# Mutating a minibinder against RutC

The target is the putative aminoacrylate peracid reductase RutC from Betaproteobacteria.

Target sequence: MTVSPIQRINPTAQWSDAVVHNGTAYFVEVPESGTDITSQSQAVFAQAERTLALAGSDKSRLLIATIYLKHMSDRATFNAAWQAWLPEGCAPARVCVSAEMASPDYLLEIAFTAATA

Starting binder: VVVIDALNQAKTDEEIDYVMRRHARRQLREGLTTEPVVVRARAPDGRRVTAALDPAGRFSMRIQ

The predicted pose of the binder on its target:
Amino acid sequence: MTVSPIQRINPTAQWSDAVVHNGTAYFVEVPESGTDITSQSQAVFAQAERTLALAGSDKSRLLIATIYLKHMSDRATFNAAWQAWLPEGCAPARVCVSAEMASPDYLLEIAFTAATA
Amino acid sequence: VVVIDALNQAKTDEEIDYVMRRHARRQLREGLTTEPVVVRARAPDGRRVTAALDPAGRFSMRIQ
């Protein structure tokens, strides 16, 4: 195939839930539940597992994660949840920085890239 | 009103509920639409889906 199609999962005018192209999935998760960094991280991880499955992937196939934290003081607590979630030997390339996000309720946001089928 | 162009991976009513609910919640939390938030989509089988979420957290969905 000289031009690979782009698959857009649940697209709206402003974003898609995921985009798949050339064997790579791209998606972003914001916490849909949770009131502290631990519960919001766990929500993002469960949401990511659902999105990965829809894209034909899983958390052992992550390539890069860009983690935005509202408070860098949450980094150690986030790291504990992150390490517990990842399969052994499957950590992606990683960015972890602080940011002000679109909602004051978000303590984190993660952009993911993963290899698909 | 938010329009999802296609629910291209949501095959069960439970999966449709999840997608409609996550979009409504995100729009409400980020202040991208008016209140209440209304989401419209078309299911893969062609049925029309409308959902609404108010600021108090009451969610409703109709599939026709």

All structures and binding effects here are computed rather than measured, and could be mistaken.

1. Does binding rise after I4T+N8H? No, it is predicted to fall. In the starting binder, Ile4 on the first strand rests against the target's Asn10, while Asn8 in the following loop hydrogen-bonds to the target's Arg8 and Asn10. The mutant has no reliable docked position, and either mutation could be responsible.

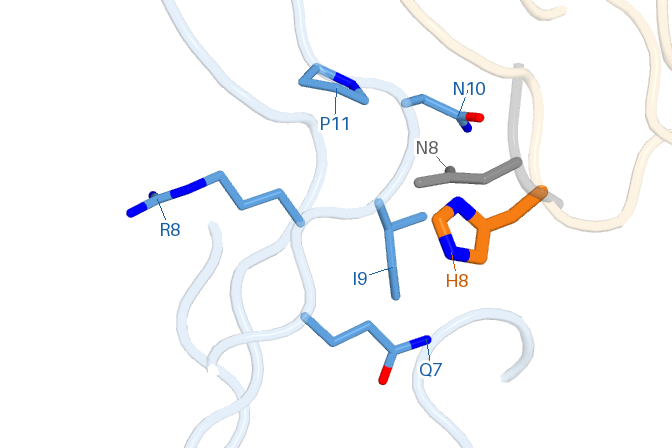
N8H near the target's Arg8 and Asn10, with the old side chain gray, the new one orange and target residues blue. Only one of the repeated predictions is pictured each time, with dashes for its possible hydrogen bonds; the text follows the consensus of the predictions, so the two can differ.

2. Is A6W+Q9L worth synthesizing for tighter binding? No, it is expected to bind worse. On the binder's strand, Trp6 only grazes the target's Asn10 and Pro11, as alanine did. In the loop, Leu9 keeps glutamine's contact with the target's Leu54. These similar contacts don't explain the decline.

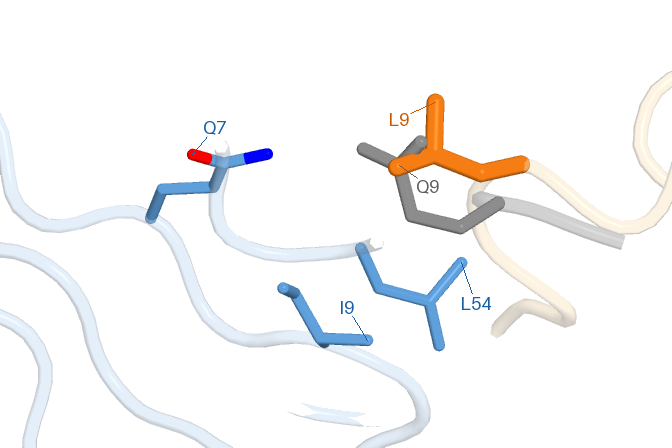
Q9L beside the target's Ile9 and Leu54.

3. Will H23F let the binder engage the target more strongly? No, the prediction is for a weaker hold. His23, on the binder's first helix, hydrogen-bonds to the target's Asp17. Phenylalanine touches more of the target, adding Asn10, Thr12 and Trp15, but cannot make that bond. Leaving a carboxylate against a nonpolar ring probably costs more than the packing returns.

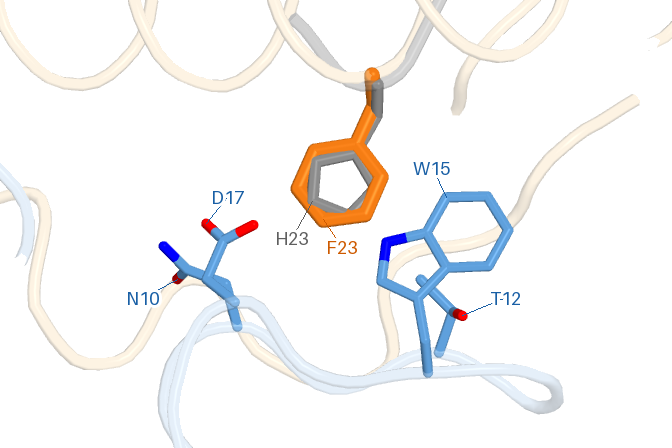
H23F among the target's Asn10, Thr12, Trp15 and Asp17.

4. Does R22E+R26I raise affinity? No, predicted affinity drops sharply, and no convincing complex forms. On the binder's helix, Arg22 makes salt bridges with the target's Asp17, Glu29 and Glu32, while Arg26 lies against its Trp15 and Val30. A glutamate in that acidic cluster should be repelled, though losing Arg26 may also matter.

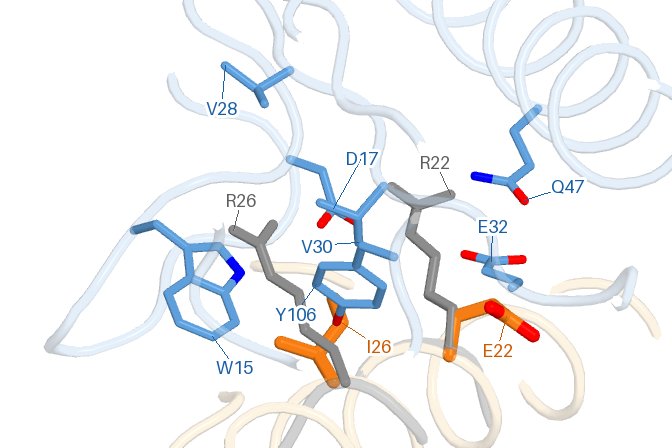
R22E+R26I overlaid on the earlier pose, near the target's Trp15, Asp17, Val30 and Glu32.

5. Is the Q9E mutant worth making? Probably not, since predicted binding is about unchanged. Glutamate in the binder's loop leans on the target's Leu54 just as glutamine did. Elsewhere, the binder's Tyr18 gains a hydrogen bond to the target's Glu32, and its Arg29 a salt bridge to the target's Asp105, without a net benefit.

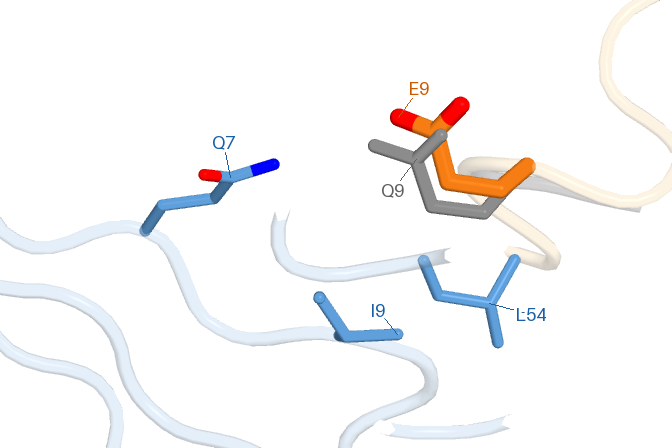
Q9E beside the target's Ile9 and Leu54.

6. Will V3L+N8L+R26E give a stronger grip? No, the modelled grip is far weaker, with no dependable pose. Val3 on the binder's strand hardly reaches the target, but Leu8 gives up the loop asparagine's side-chain hydrogen bonding. Glu26 brings negative charge to the helix near the target's Glu32 and Glu109, a plausible problem that this combination cannot isolate.

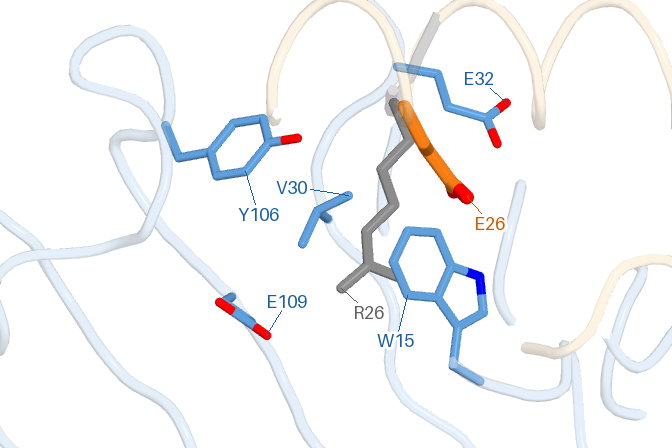
R26E overlaid on the earlier pose, near the target's Trp15, Val30, Glu32 and Glu109.

7. Does binding improve with I4S+A6L+R22L? No, it falls steeply in the prediction, and the binder finds no clear placement. On its strand, Ser4 offers less surface to the target's Asn10, and Leu6 enlarges a marginal residue. On its helix, Leu22 cannot replace arginine's salt bridges, which seems the likeliest cause.

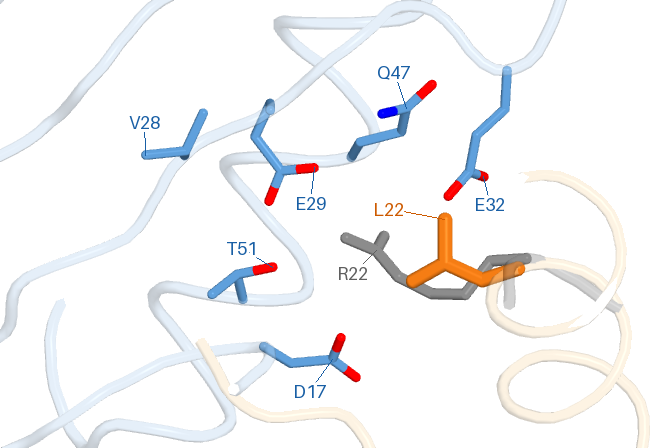
R22L overlaid on the earlier pose, near the target's Asp17, Glu29 and Glu32.

8. Does Q9T+Q27R merit synthesis? Yes, it is predicted to bind better and becomes the best design so far. The binder's Thr9 keeps the loop's contact with the target's Leu54. On the helix, Gln27 hydrogen-bonded only to the target's Gln14, whereas the longer Arg27 also bonds to Thr12 and lies against Trp15. That suggests arginine helps, though the mutations arrive together. The binder's Tyr18 and Arg29 also gain the same bonds that brought no net benefit with Q9E.

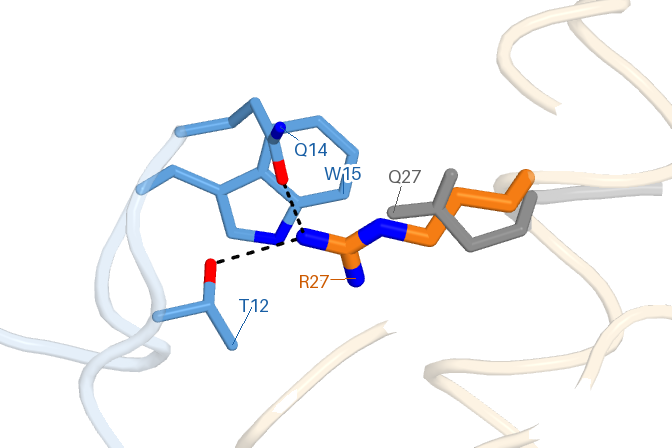
Q27R with the target's Thr12, Gln14 and Trp15.

9. Will H23R make this new design hold on more tightly? No, its predicted hold is much weaker. The binder's Arg23 bonds to the backbone of the target's Asn10 and touches Thr12 and Trp15, but abandons histidine's bond to Asp17. The binder's strand also shifts, losing contacts at Val2 and Ile4. Both replacements tried here drop the Asp17 bond, so histidine's fit probably matters more than positive charge.

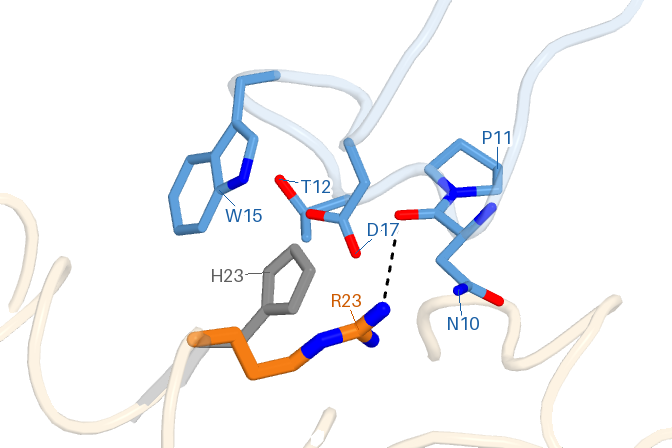
H23R among the target's Asn10, Thr12, Trp15 and Asp17.

10. Does affinity go up after V19Y? No, computed affinity goes down. Val19 on the binder's helix sits against the target's Asn10, while tyrosine meets Leu54 instead. The binder's strand again trades contacts at Val2 and Ile4 for others at Asp5 and Ala6. The ring may be too bulky for the space valine fills.

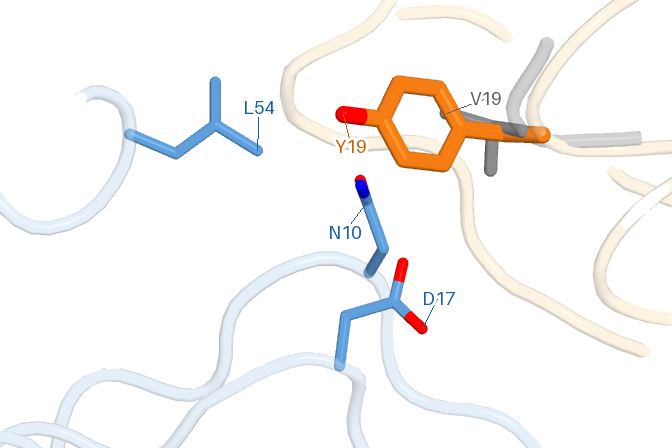
V19Y near the target's Asn10, Asp17 and Leu54.

11. Is D5H+R22A+R26Y a good candidate to make? No, it is expected to bind far worse and has no trustworthy pose. The binder's Asp5 bonds to the target's Pro11 through its backbone, which histidine could in principle do too. The helix changes look more damaging: Ala22 leaves the target's acidic cluster without its partner, and Tyr26 puts a rigid ring where a flexible arginine lay.

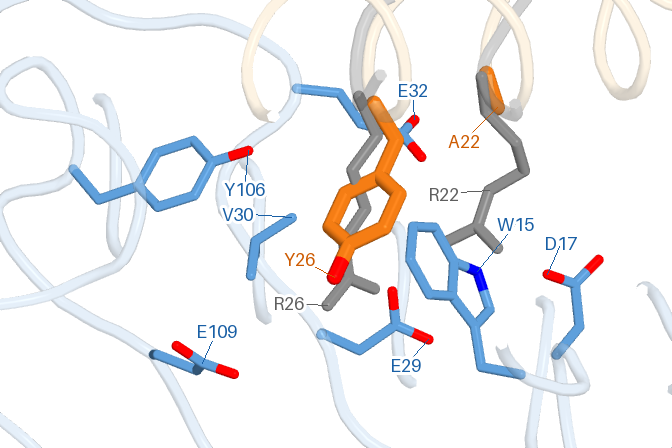
R26Y+R22A overlaid on the earlier pose, near the target's Trp15, Asp17, Glu29 and Glu32.

12. Will Y18S strengthen the interaction? No, the modelled interaction is much weaker. Tyr18 on the binder's helix hydrogen-bonds to the target's Glu32 and packs against Arg50, whereas serine makes no lasting contact. The binder's Arg22 also loses its bridge to the target's Glu29 and ends up near the like-charged Arg50. Tyrosine may therefore help position Arg22 as well as gripping the target.

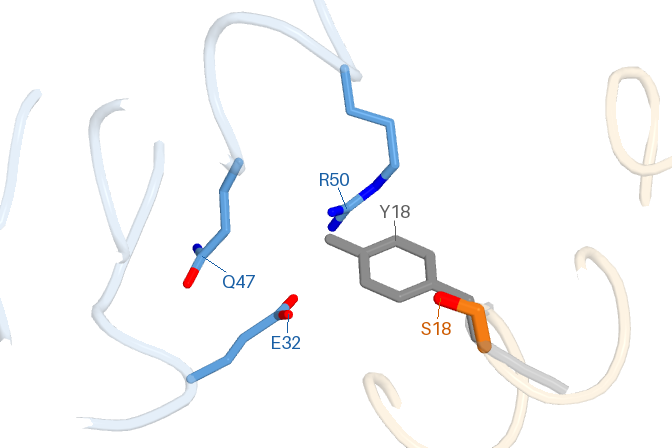
Y18S near the target's Glu32, Gln47 and Arg50.

13. Does binding rise with A6L alone? Yes, it is predicted to rise, and the mutation is kept. Alanine scarcely reached the target, but leucine packs against its Asn10 and Thr12. The binder's strand shifts: Leu7 takes over from Asp5 the backbone bond to the target's Pro11, and Val2 and Ile4 give up some packing. Leucine's larger surface seems to favor this arrangement, so it was probably not the trouble in I4S+A6L+R22L.

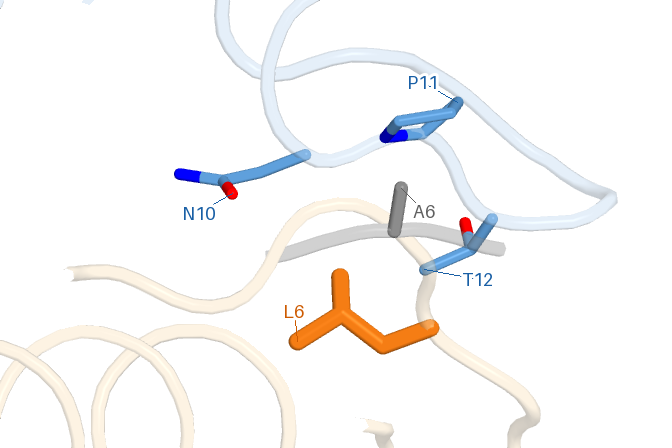
A6L by the target's Asn10, Pro11 and Thr12, with the old binder overlaid on the new pose.

14. Would L7Q+R27Q be worth synthesizing? No, it is predicted to bind worse than the best design so far. The binder's Gln7 bonds to the backbone of the target's Arg8 instead of Pro11, and the strand slips back, costing Leu6 its packing. On the helix, Gln27 keeps the target's Gln14 but loses Thr12 and Trp15. This fits a useful role for Arg27 without isolating it.

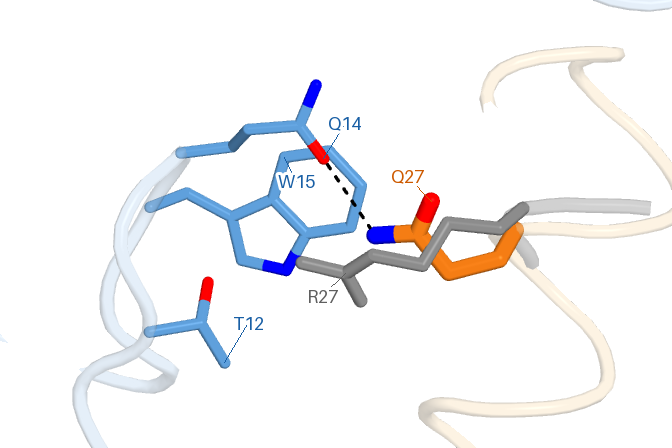
R27Q with the target's Thr12, Gln14 and Trp15.

15. Will D5E+L7Q+N8L engage the target more strongly? Yes, predicted binding improves, and all three mutations carry forward. On the binder's strand, Glu5 stays peripheral, and Gln7 this time preserves leucine's packing and backbone bond with the target's Pro11. In the loop, Leu8 loses asparagine's contacts with the target's Arg8 and Pro11, but the binder's Thr9 now packs on the target's Ile9 and bonds to Asn10's backbone. A better-seated loop may explain the gain, though no single mutation can claim it.

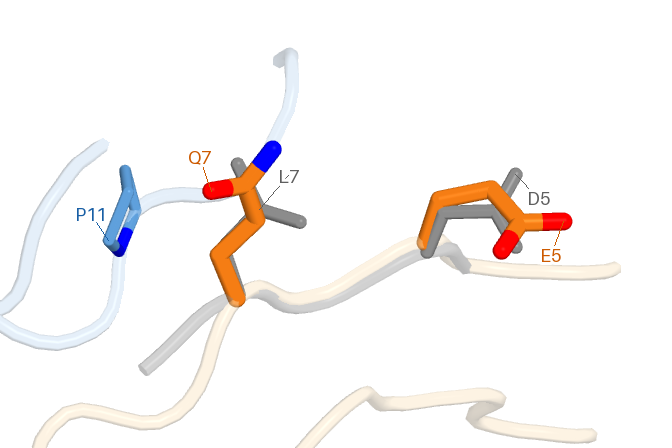
L7Q+D5E near the target's Pro11.

16. Does I4N increase affinity? No, the computed affinity falls a long way. Ile4 on the binder's strand covers the target's Thr12, while asparagine only brushes Ala13. The binder's His23 also loses contact with the target's Thr12, and its Leu32 with Trp15. A nonpolar side chain here seems to support packing beyond its own.

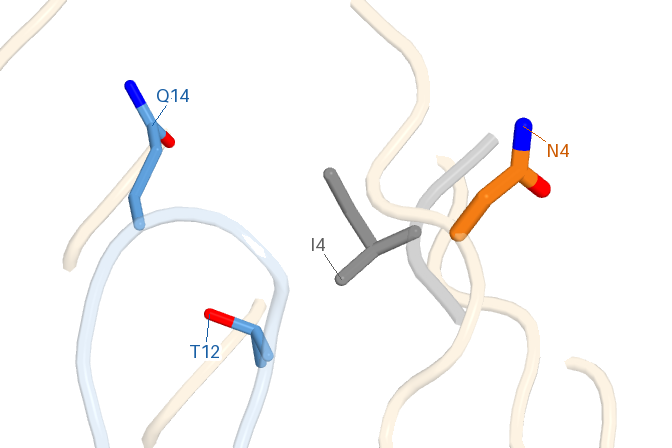
I4N near the target's Thr12 and Gln14.

17. Is L8A+R22N+R29E worth making for a tighter complex? No, it is expected to bind much worse, and no credible pose emerges. Ala8 trims a binder loop residue with little contact, but Asn22 removes the helix's salt bridges to the acidic cluster. The binder's Arg29 had bonded to the target's Pro31, Ser103 and Asp105 and rested on Tyr106, and glutamate would likely repel Asp105. Either arginine's loss could account for the result.

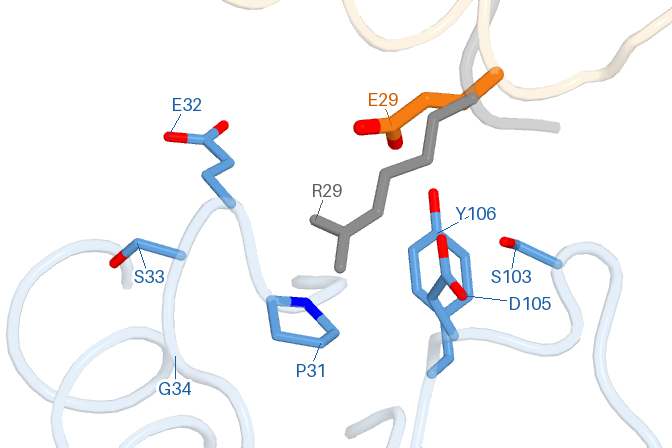
R29E overlaid on the earlier pose, near the target's Pro31, Ser103, Asp105 and Tyr106.

The best design overall is the one from mutant 15, carrying D5E+A6L+L7Q+N8L+Q9T+Q27R. It is predicted to bind far better than the starting binder, with a confidently modelled interface.

Final binder: VVVIELQLTAKTDEEIDYVMRRHARRRLREGLTTEPVVVRARAPDGRRVTAALDPAGRFSMRIQ

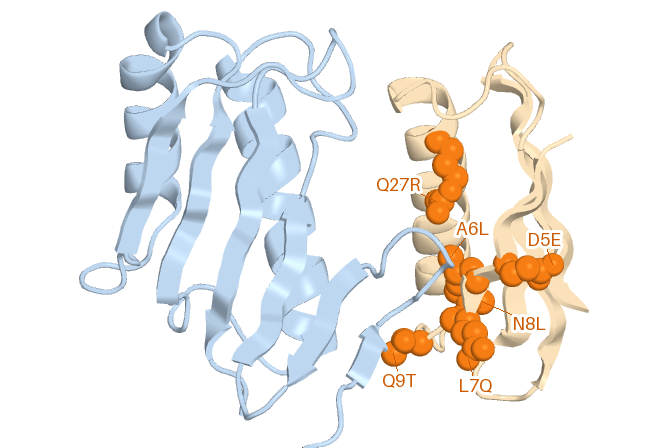
The final complex, with the target pale blue, the binder pale orange and side chains that differ from the start as orange spheres.

So what does RutC want from a binder? The predictions favor a helix with Arg22 facing the target's Asp17, Glu29 and Glu32, flanked by Tyr18 reaching Glu32 and Arg50 and by His23 bonding to Asp17. Compact valine suits binder position 19. Long, positive side chains appear to suit the rest of this face: Arg26 and Arg27 against the target's Trp15, and Arg29 by its Asp105. The evidence for all four arginines comes from combined mutations. The binder's Glu30 and Leu32, never varied, contact the target's Tyr106 and Trp15 respectively.

On the binder's strand and loop, the predictions favor nonpolar Ile4 and Leu6 over the target's Thr12, a backbone bond from position 7 to Pro11, and Thr9 beside the target's Ile9 and Asn10. They argue against removing or reversing the helix's positive charges, replacing His23, shrinking Tyr18, putting a large ring at position 19, or making position 4 polar.